Reshaping a nanobody against a Pseudomonas phage tail protein

The starting design was a 117-residue nanobody that could not be placed with confidence on its target, a phage tail protein from Pseudomonas. All structures and outcomes here are computed predictions, and real binding may differ.

Target sequence: MNTSDYVFSPSRAAFYPVALREVYEAGEGWPEDGVSVRTELYEQMLAGQEAGMRIAADASGQPVLVDPPPLTEAERMTKARTWRDAQLAQTDGMVARHRDERDLGNDTTLKPEQFVEVMNYRAALRNWPDDPAFPDPASRPEPPAWLAEEGTN

Starting nanobody: EVQLVESGGGLVQPGRSLTLSCAASGFTFSSTIFGWYRQAPGKQRELVAAIYGDYTKYADSVKGRFTISRDNAKNSIYLQMNSLRPEDTALYYCAAHEPSIGHIVYWGQGTQVTVSS

Modelled complex:
Amino acid sequence: MNTSDYVFSPSRAAFYPVALREVYEAGEGWPEDGVSVRTELYEQMLAGQEAGMRIAADASGQPVLVDPPPLTEAERMTKARTWRDAQLAQTDGMVARHRDERDLGNDTTLKPEQFVEVMNYRAALRNWPDDPAFPDPASRPEPPAWLAEEGTN
Amino acid sequence: EVQLVESGGGLVQPGRSLTLSCAASGFTFSSTIFGWYRQAPGKQRELVAAIYGDYTKYADSVKGRFTISRDNAKNSIYLQMNSLRPEDTALYYCAAHEPSIGHIVYWGQGTQVTVSS
Repeated sequence: MNTSDYVFSPSRAAFYPVALREVYEAGEGWPEDGVSVRTELYEQMLAGQEAGMRIAADASGQPVLVDPPPLTEAERMTKARTWRDAQLAQTDGMVARHRDERDLGNDTTLKPEQFVEVMNYRAALRNWPDDPAFPDPASRPEPPAWLAEEGTN
Repeated sequence: EVQLVESGGGLVQPGRSLTLSCAASGFTFSSTIFGWYRQAPGKQRELVAAIYGDYTKYADSVKGRFTISRDNAKNSIYLQMNSLRPEDTALYYCAAHEPSIGHIVYWGQGTQVTVSS
């Protein structure tokens, strides 16, 4: 047996390698509704799943790729907070540097107006979860334009 | 996220031994079937050994010479290859079969084993 010998279980929407049948039988069982599939089709489905699609069964029991289900509200909120926290972290260094420069009496790397823009952006990020449109990506606070240029360095 | 990284391949003389390692991150080891596969030039990829819990399975061609094992604390799968023969020459892959996640097969990049005098 080799890795190109697979069956597809329509009820599980999953592929099972024939070479591991005995191992599955020792554990959670072998699917009784398995349909043999060509290696080419298996490889196509695996590539689609790696690209973010979901494997499903069509009306005839063959594997097809479909769009993944939408995120739950909880998942959307977690993703939005993760993004927000990354933006705050990305600006921590420039805020700390500006404050250090000021405290030493040195010329600052950021202009005073740029520092205010960063601080306003950070405040908008912290307050974003209170926005009625949160967690909609379209409602994300926008950074100052010069900050996007600096982030590419 | 999940990752499989093989190591330990090389060039060895017939009769010698090698140990392959597979670092497997992101898997629940108690519920995952791990396997070693190999592909020789011009041949199809074939199962060499599999492990699930305490259950192991070997290809007939390697029984008594190869041993699969796992170390859950190190997140690692091993293949001890003894009494190596020229026909064991192949690219060896670690694979993970995750029954609880749509029965997807994950593959490593492979490590080359060459047995020649």

Numbering runs sequentially along each chain, not by an antibody scheme. Every swap was made in the nanobody's current lead, the best design up to that point.

Trial 1. Swapping I to L at position 104, in the CDR3 loop, was predicted to be neutral. The two hydrophobic side chains differ only in branching, and neither gave the nanobody a well-defined position on the target. The starting design stayed.

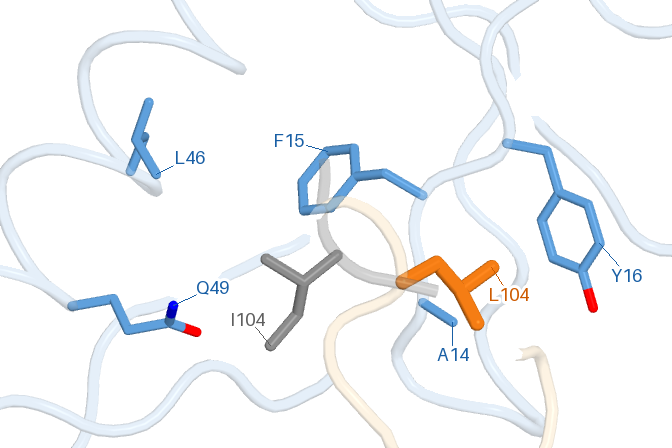
I to L at position 104, with the old side chain gray, the new one orange and target residues, including F15, L46 and Q49, blue. These views use one predicted model apiece and draw its polar contacts as dashes; the description keeps to bonds found in a majority of the models.

Trial 2. With A to F at position 50, in CDR2, predicted binding was weaker, and the swap was dropped. The ring may have been too bulky, but there were no reliable contacts to explain the result.

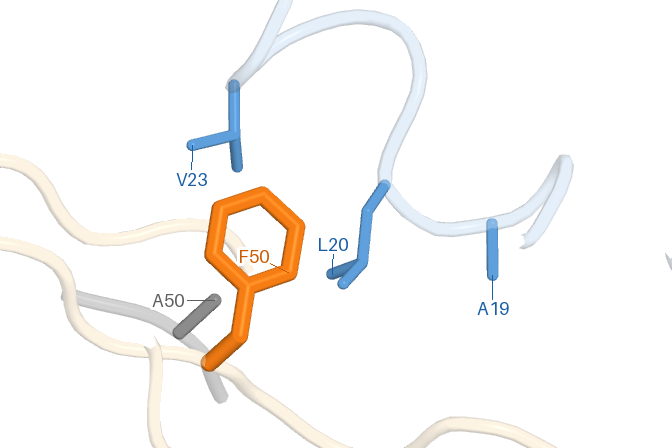
A to F at position 50, with target A19, L20 and V23.

Trial 3. Y to R at position 52, in CDR2, came with H to G at position 103, in CDR3, and the modelled interface improved. The nanobody now had a defined site. Its R52 lay against target V23 and paired its positive charge with target E28, while G103 formed a backbone-to-backbone hydrogen bond with target F15. Either swap could have been responsible, and both entered the current lead.

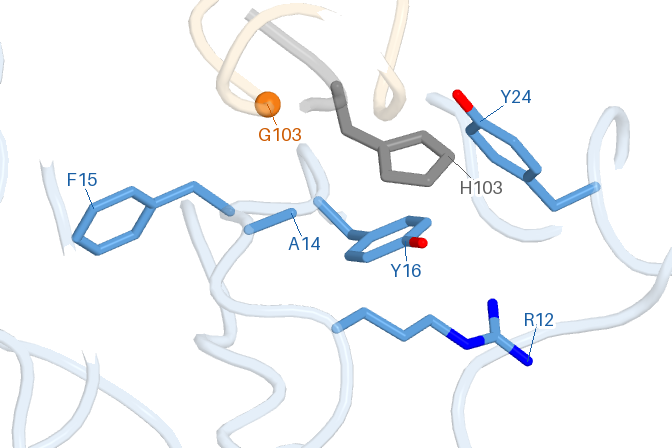
H to G at position 103, with target A14, F15 and Y16.

Trial 4. The predicted effect of I to H at position 101 plus G to L at position 103, both in CDR3, was negative. I101 had grazed target Q49, whereas histidine found no steady partner. L103 leaned on target Q49 but gave up the backbone bond to F15, and the nanobody's I33 and H97 also lost contacts. Added bulk may have held the loop away from the target strand. Neither swap was kept.

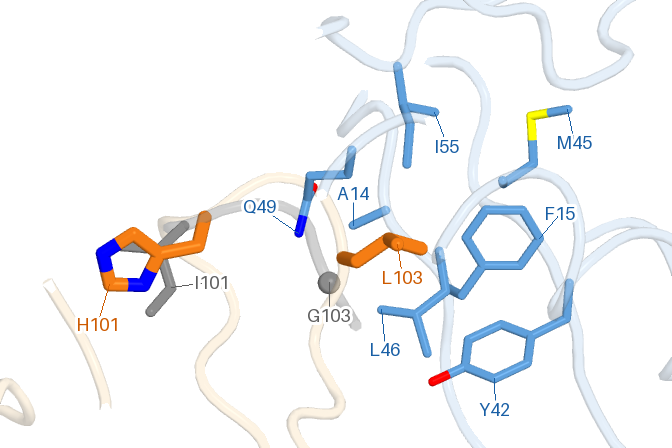
I to H at position 101 and G to L at position 103, with target F15, Y42 and Q49.

Trial 5. G to V at position 102, in CDR3, was predicted to be harmful. Glycine had lightly brushed target A13, Q49 and I55, but with valine the nanobody's placement became uncertain. A branched side chain may not suit the loop's shape here, and glycine stayed.

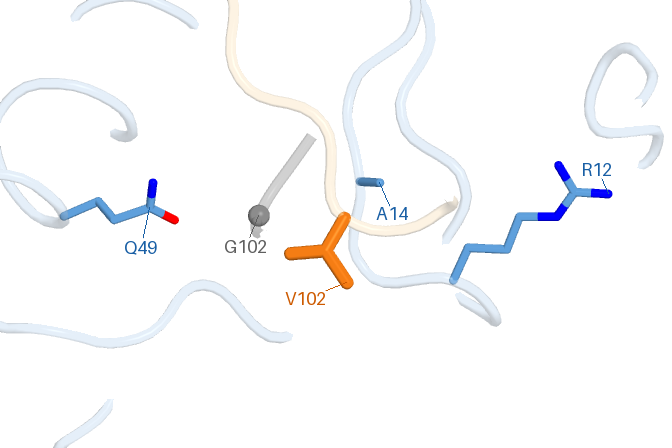
G to V at position 102, with target R12, A14 and Q49.

Trial 6. After I to F at position 104, predicted binding was stronger. Isoleucine had nestled among target F15, Y42, L46 and I55. The larger ring kept those partners and added M45 and Q49, probably filling this mostly hydrophobic patch more completely. The backbone bond to target F15 also passed from the nanobody's G103 to G102. F104 joined the current lead.

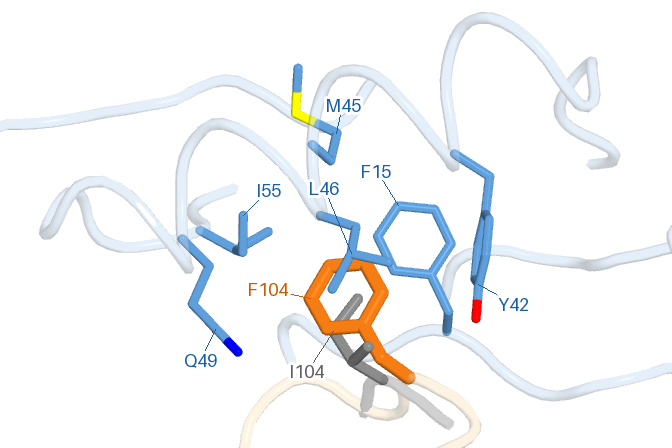
I to F at position 104, with target F15, Y42, M45, L46, Q49 and I55.

Trial 7. I to G at position 101 was predicted to be beneficial and was carried forward. Both residues hydrogen-bonded to target Q49 through their backbone, so the contacts did not explain the gain. Glycine may have let the loop bend more easily.

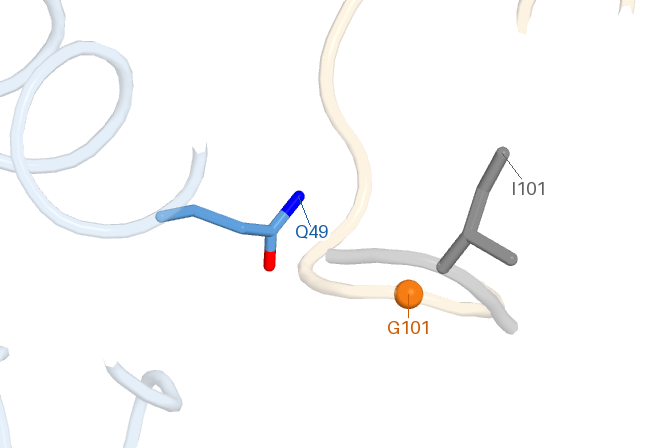
I to G at position 101, with target Q49.

Trial 8. With G to R at position 103, the modelled interface deteriorated sharply. Glycine had only skimmed target A14, F15 and Y42, while arginine hydrogen-bonded to Y42 and Q49 and lay against I55. Despite further new bonds nearby, the nanobody's I33, K57 and H97 lost their respective contacts with target L20, E22 and F15. Those losses seemed to outweigh the gains, and glycine remained.

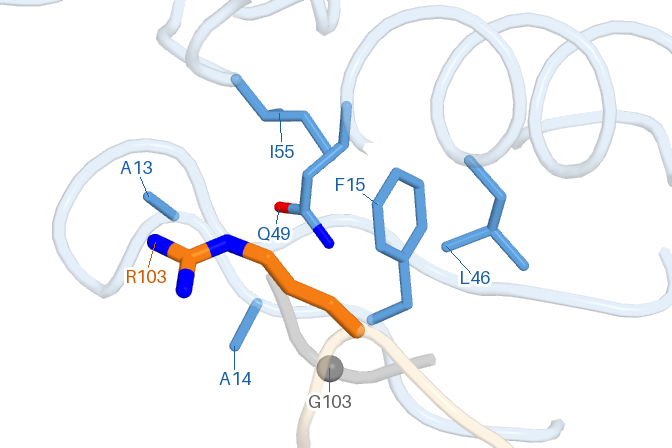
G to R at position 103, with target F15, Q49 and I55.

Trial 9. Y to L at position 55, in CDR2, together with H to L at position 97, in CDR3, made predicted binding much weaker. Y55 had rested on target V23 and A26. H97 had sat among target Y16, P17, L20 and Y24, hydrogen-bonding to Y24 and the F15 backbone, which a leucine side chain cannot do. The variant had no reliable placement and was discarded, with neither swap singled out as the cause.

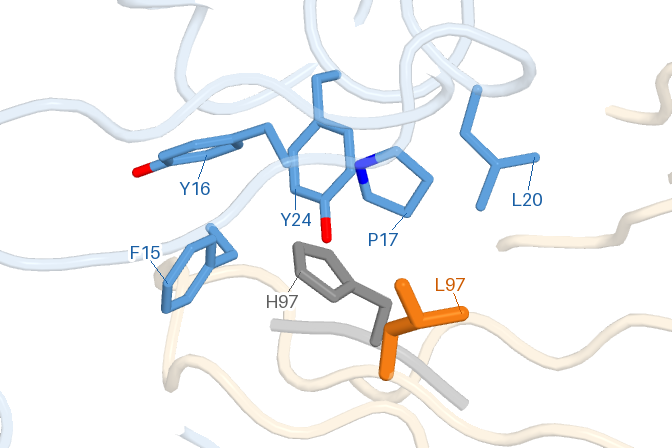
H to L at position 97, with target F15, Y16 and Y24.

Trial 10. K to L at position 57, in CDR2, was predicted to be harmless. Leucine kept the packing against target E22 and V23 but lost the salt bridge to E22, while the nanobody's R52 picked up target Y24. The charge therefore appeared dispensable, but the current lead was unchanged.

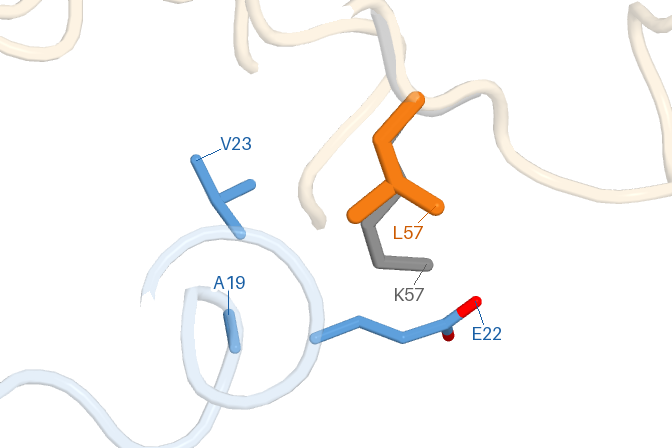
K to L at position 57, with target A19, E22 and V23.

Trial 11. A to M at position 50 had a strongly negative predicted effect and was rejected. Alanine had just reached target L20 and V23. Methionine pressed against both, and the nanobody's framework residue L47 lost target A19 and L20. There may have been too little room for a long side chain.

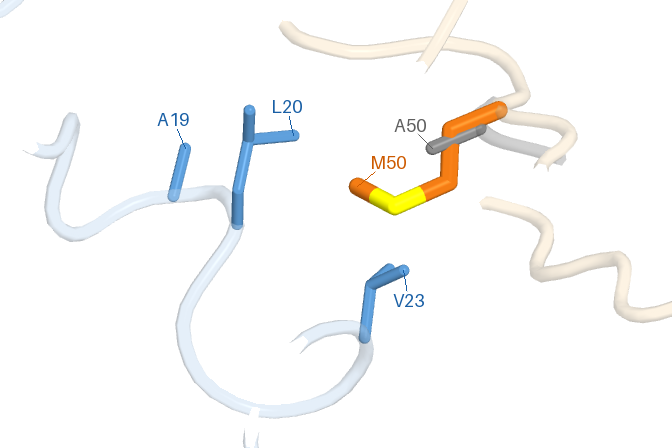
A to M at position 50, with target A19, L20 and V23.

Trial 12. Combining R to L at position 52 with G to R at position 102 was predicted to be highly deleterious. L52 still met target V23 but lacked the hydrogen bond that arginine by then made to the target's A26 backbone. R102 merely grazed target A14, and both it and the nanobody's H97 lacked the earlier bonds to the target's F15 backbone. These lost bonds offered a plausible explanation, though either swap could have dominated. Both were dropped.

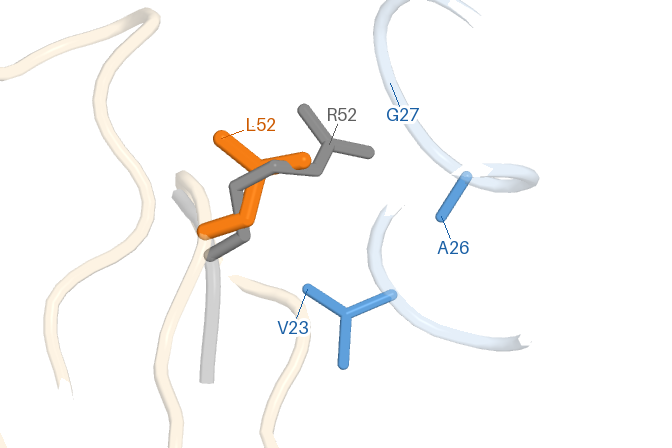
R to L at position 52, with target V23, A26 and G27.

Trial 13. A to E at position 50 plus H to W at position 97 left predicted binding far weaker, and the pair was set aside. The nanobody no longer settled anywhere with confidence. Glutamate may have put a charge beside hydrophobic target L20 and V23, and tryptophan may have been too large for histidine's niche by target Y16 and Y24.

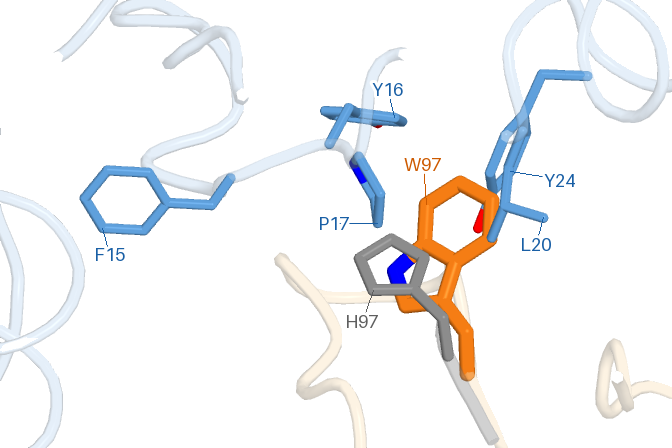
H to W at position 97, with the variant laid onto the earlier design's pose beside target Y16, L20 and Y24.

Trial 14. F to T at position 104 and V to I at position 105, both in CDR3, were together predicted to be very harmful. Small, polar threonine traded the ring's broad packing for a hydrogen bond to target Q49. I105 touched target Y42 but lost valine's backbone bond to it. The nanobody shifted, gaining some contacts but shedding others at I33, K57 and H97. Losing the ring was a likely cause, though it was not tested alone. Neither swap was kept.

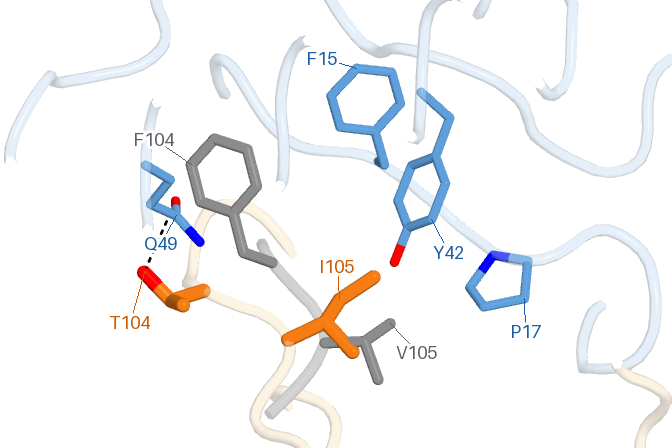
F to T at position 104 and V to I at position 105, with the old binder laid onto the new pose beside target F15, Y42 and Q49.

Trial 15. Following Y to M at position 55, the modelled interface deteriorated greatly. Methionine retained target V23 and A26 and added E22. Over in CDR3, however, H97 lost target F15, Y16 and P17, even as the nanobody's E98 and S100 gained backbone bonds. The rigid tyrosine, which stayed, may have helped set the angle of the whole nanobody.

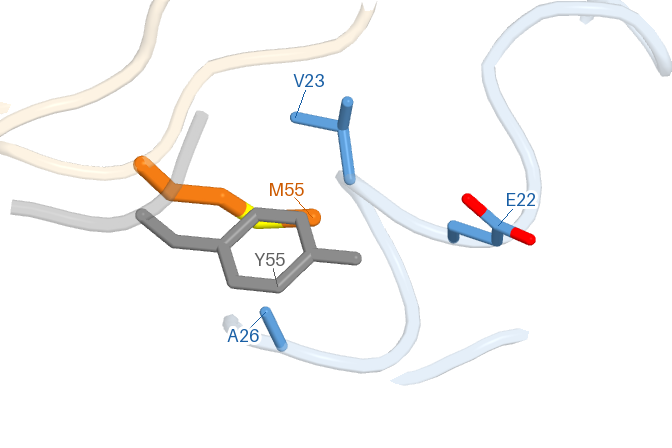
Y to M at position 55, with target E22, V23 and A26.

Trial 16. A to V at position 50 left predicted binding about the same, so alanine remained. Valine made fuller contact with target V23, which the nanobody's K57 let go. Its L47 lost target A19 and L20, as with methionine, so that loss alone could not explain trial 11. Valine's compact size may have made the difference.

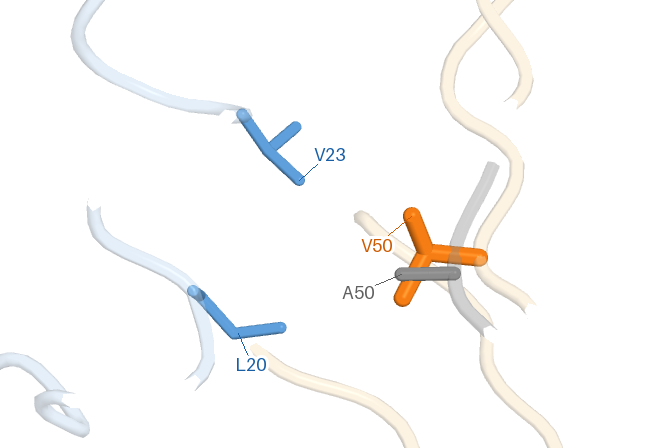
A to V at position 50, with target L20 and V23.

Trial 17. I to L at position 33, in CDR1, was predicted to be strongly deleterious and was not adopted. Both side chains lay against target L20, V23 and Y24, leaving the drop unexplained by contacts. Isoleucine's branching close to the backbone may have fitted this surface better.

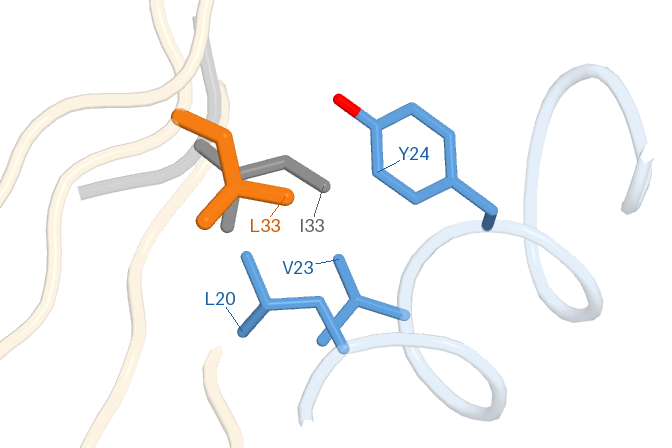
I to L at position 33, with target L20, V23 and Y24.

The best design overall came from trial 7. It carried Y to R at position 52, I to G at position 101, H to G at position 103 and I to F at position 104. Its predicted binding was far stronger than the starting design's, although confidence in the modelled interface was only moderate.

Final nanobody: EVQLVESGGGLVQPGRSLTLSCAASGFTFSSTIFGWYRQAPGKQRELVAAIRGDYTKYADSVKGRFTISRDNAKNSIYLQMNSLRPEDTALYYCAAHEPSGGGFVYWGQGTQVTVSS

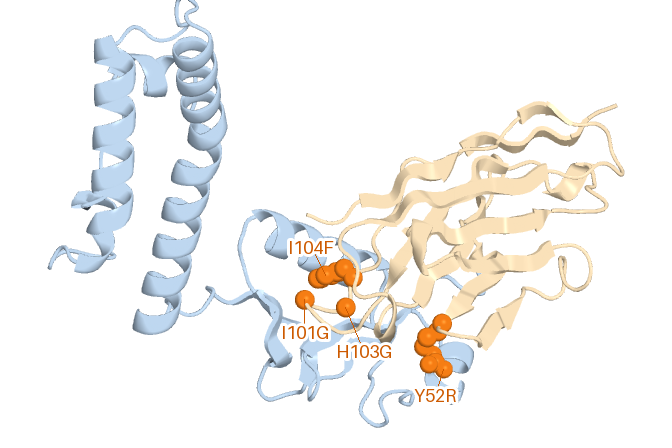
The final complex, with the target pale blue, the nanobody pale orange and side chains that differ from the start as orange spheres.

For this target, the predictions favor a binder that covers two largely hydrophobic patches. One, around target F15, Y42, M45, L46 and I55, suits an aromatic ring at binder position 104. The other, around target L20, V23 and Y24, is covered by the binder's I33, L47, R52 and Y55, with isoleucine preferred at 33 and tyrosine at 55. Between them, the binder's H97 supplies both packing and hydrogen bonds, and its P99 rests on target Y16 and Y24.

The predictions also favor glycines at binder positions 101 to 103, in a loop whose backbone bonds to target Q49, F15 and Y42 through G101, G102 and V105. Position 50 is best kept small, as alanine or valine, while 57 accepts lysine or leucine. They argue against long or bulky side chains at 50, 102 and 103 and, on the evidence of paired swaps only, against losing R52, H97 or F104.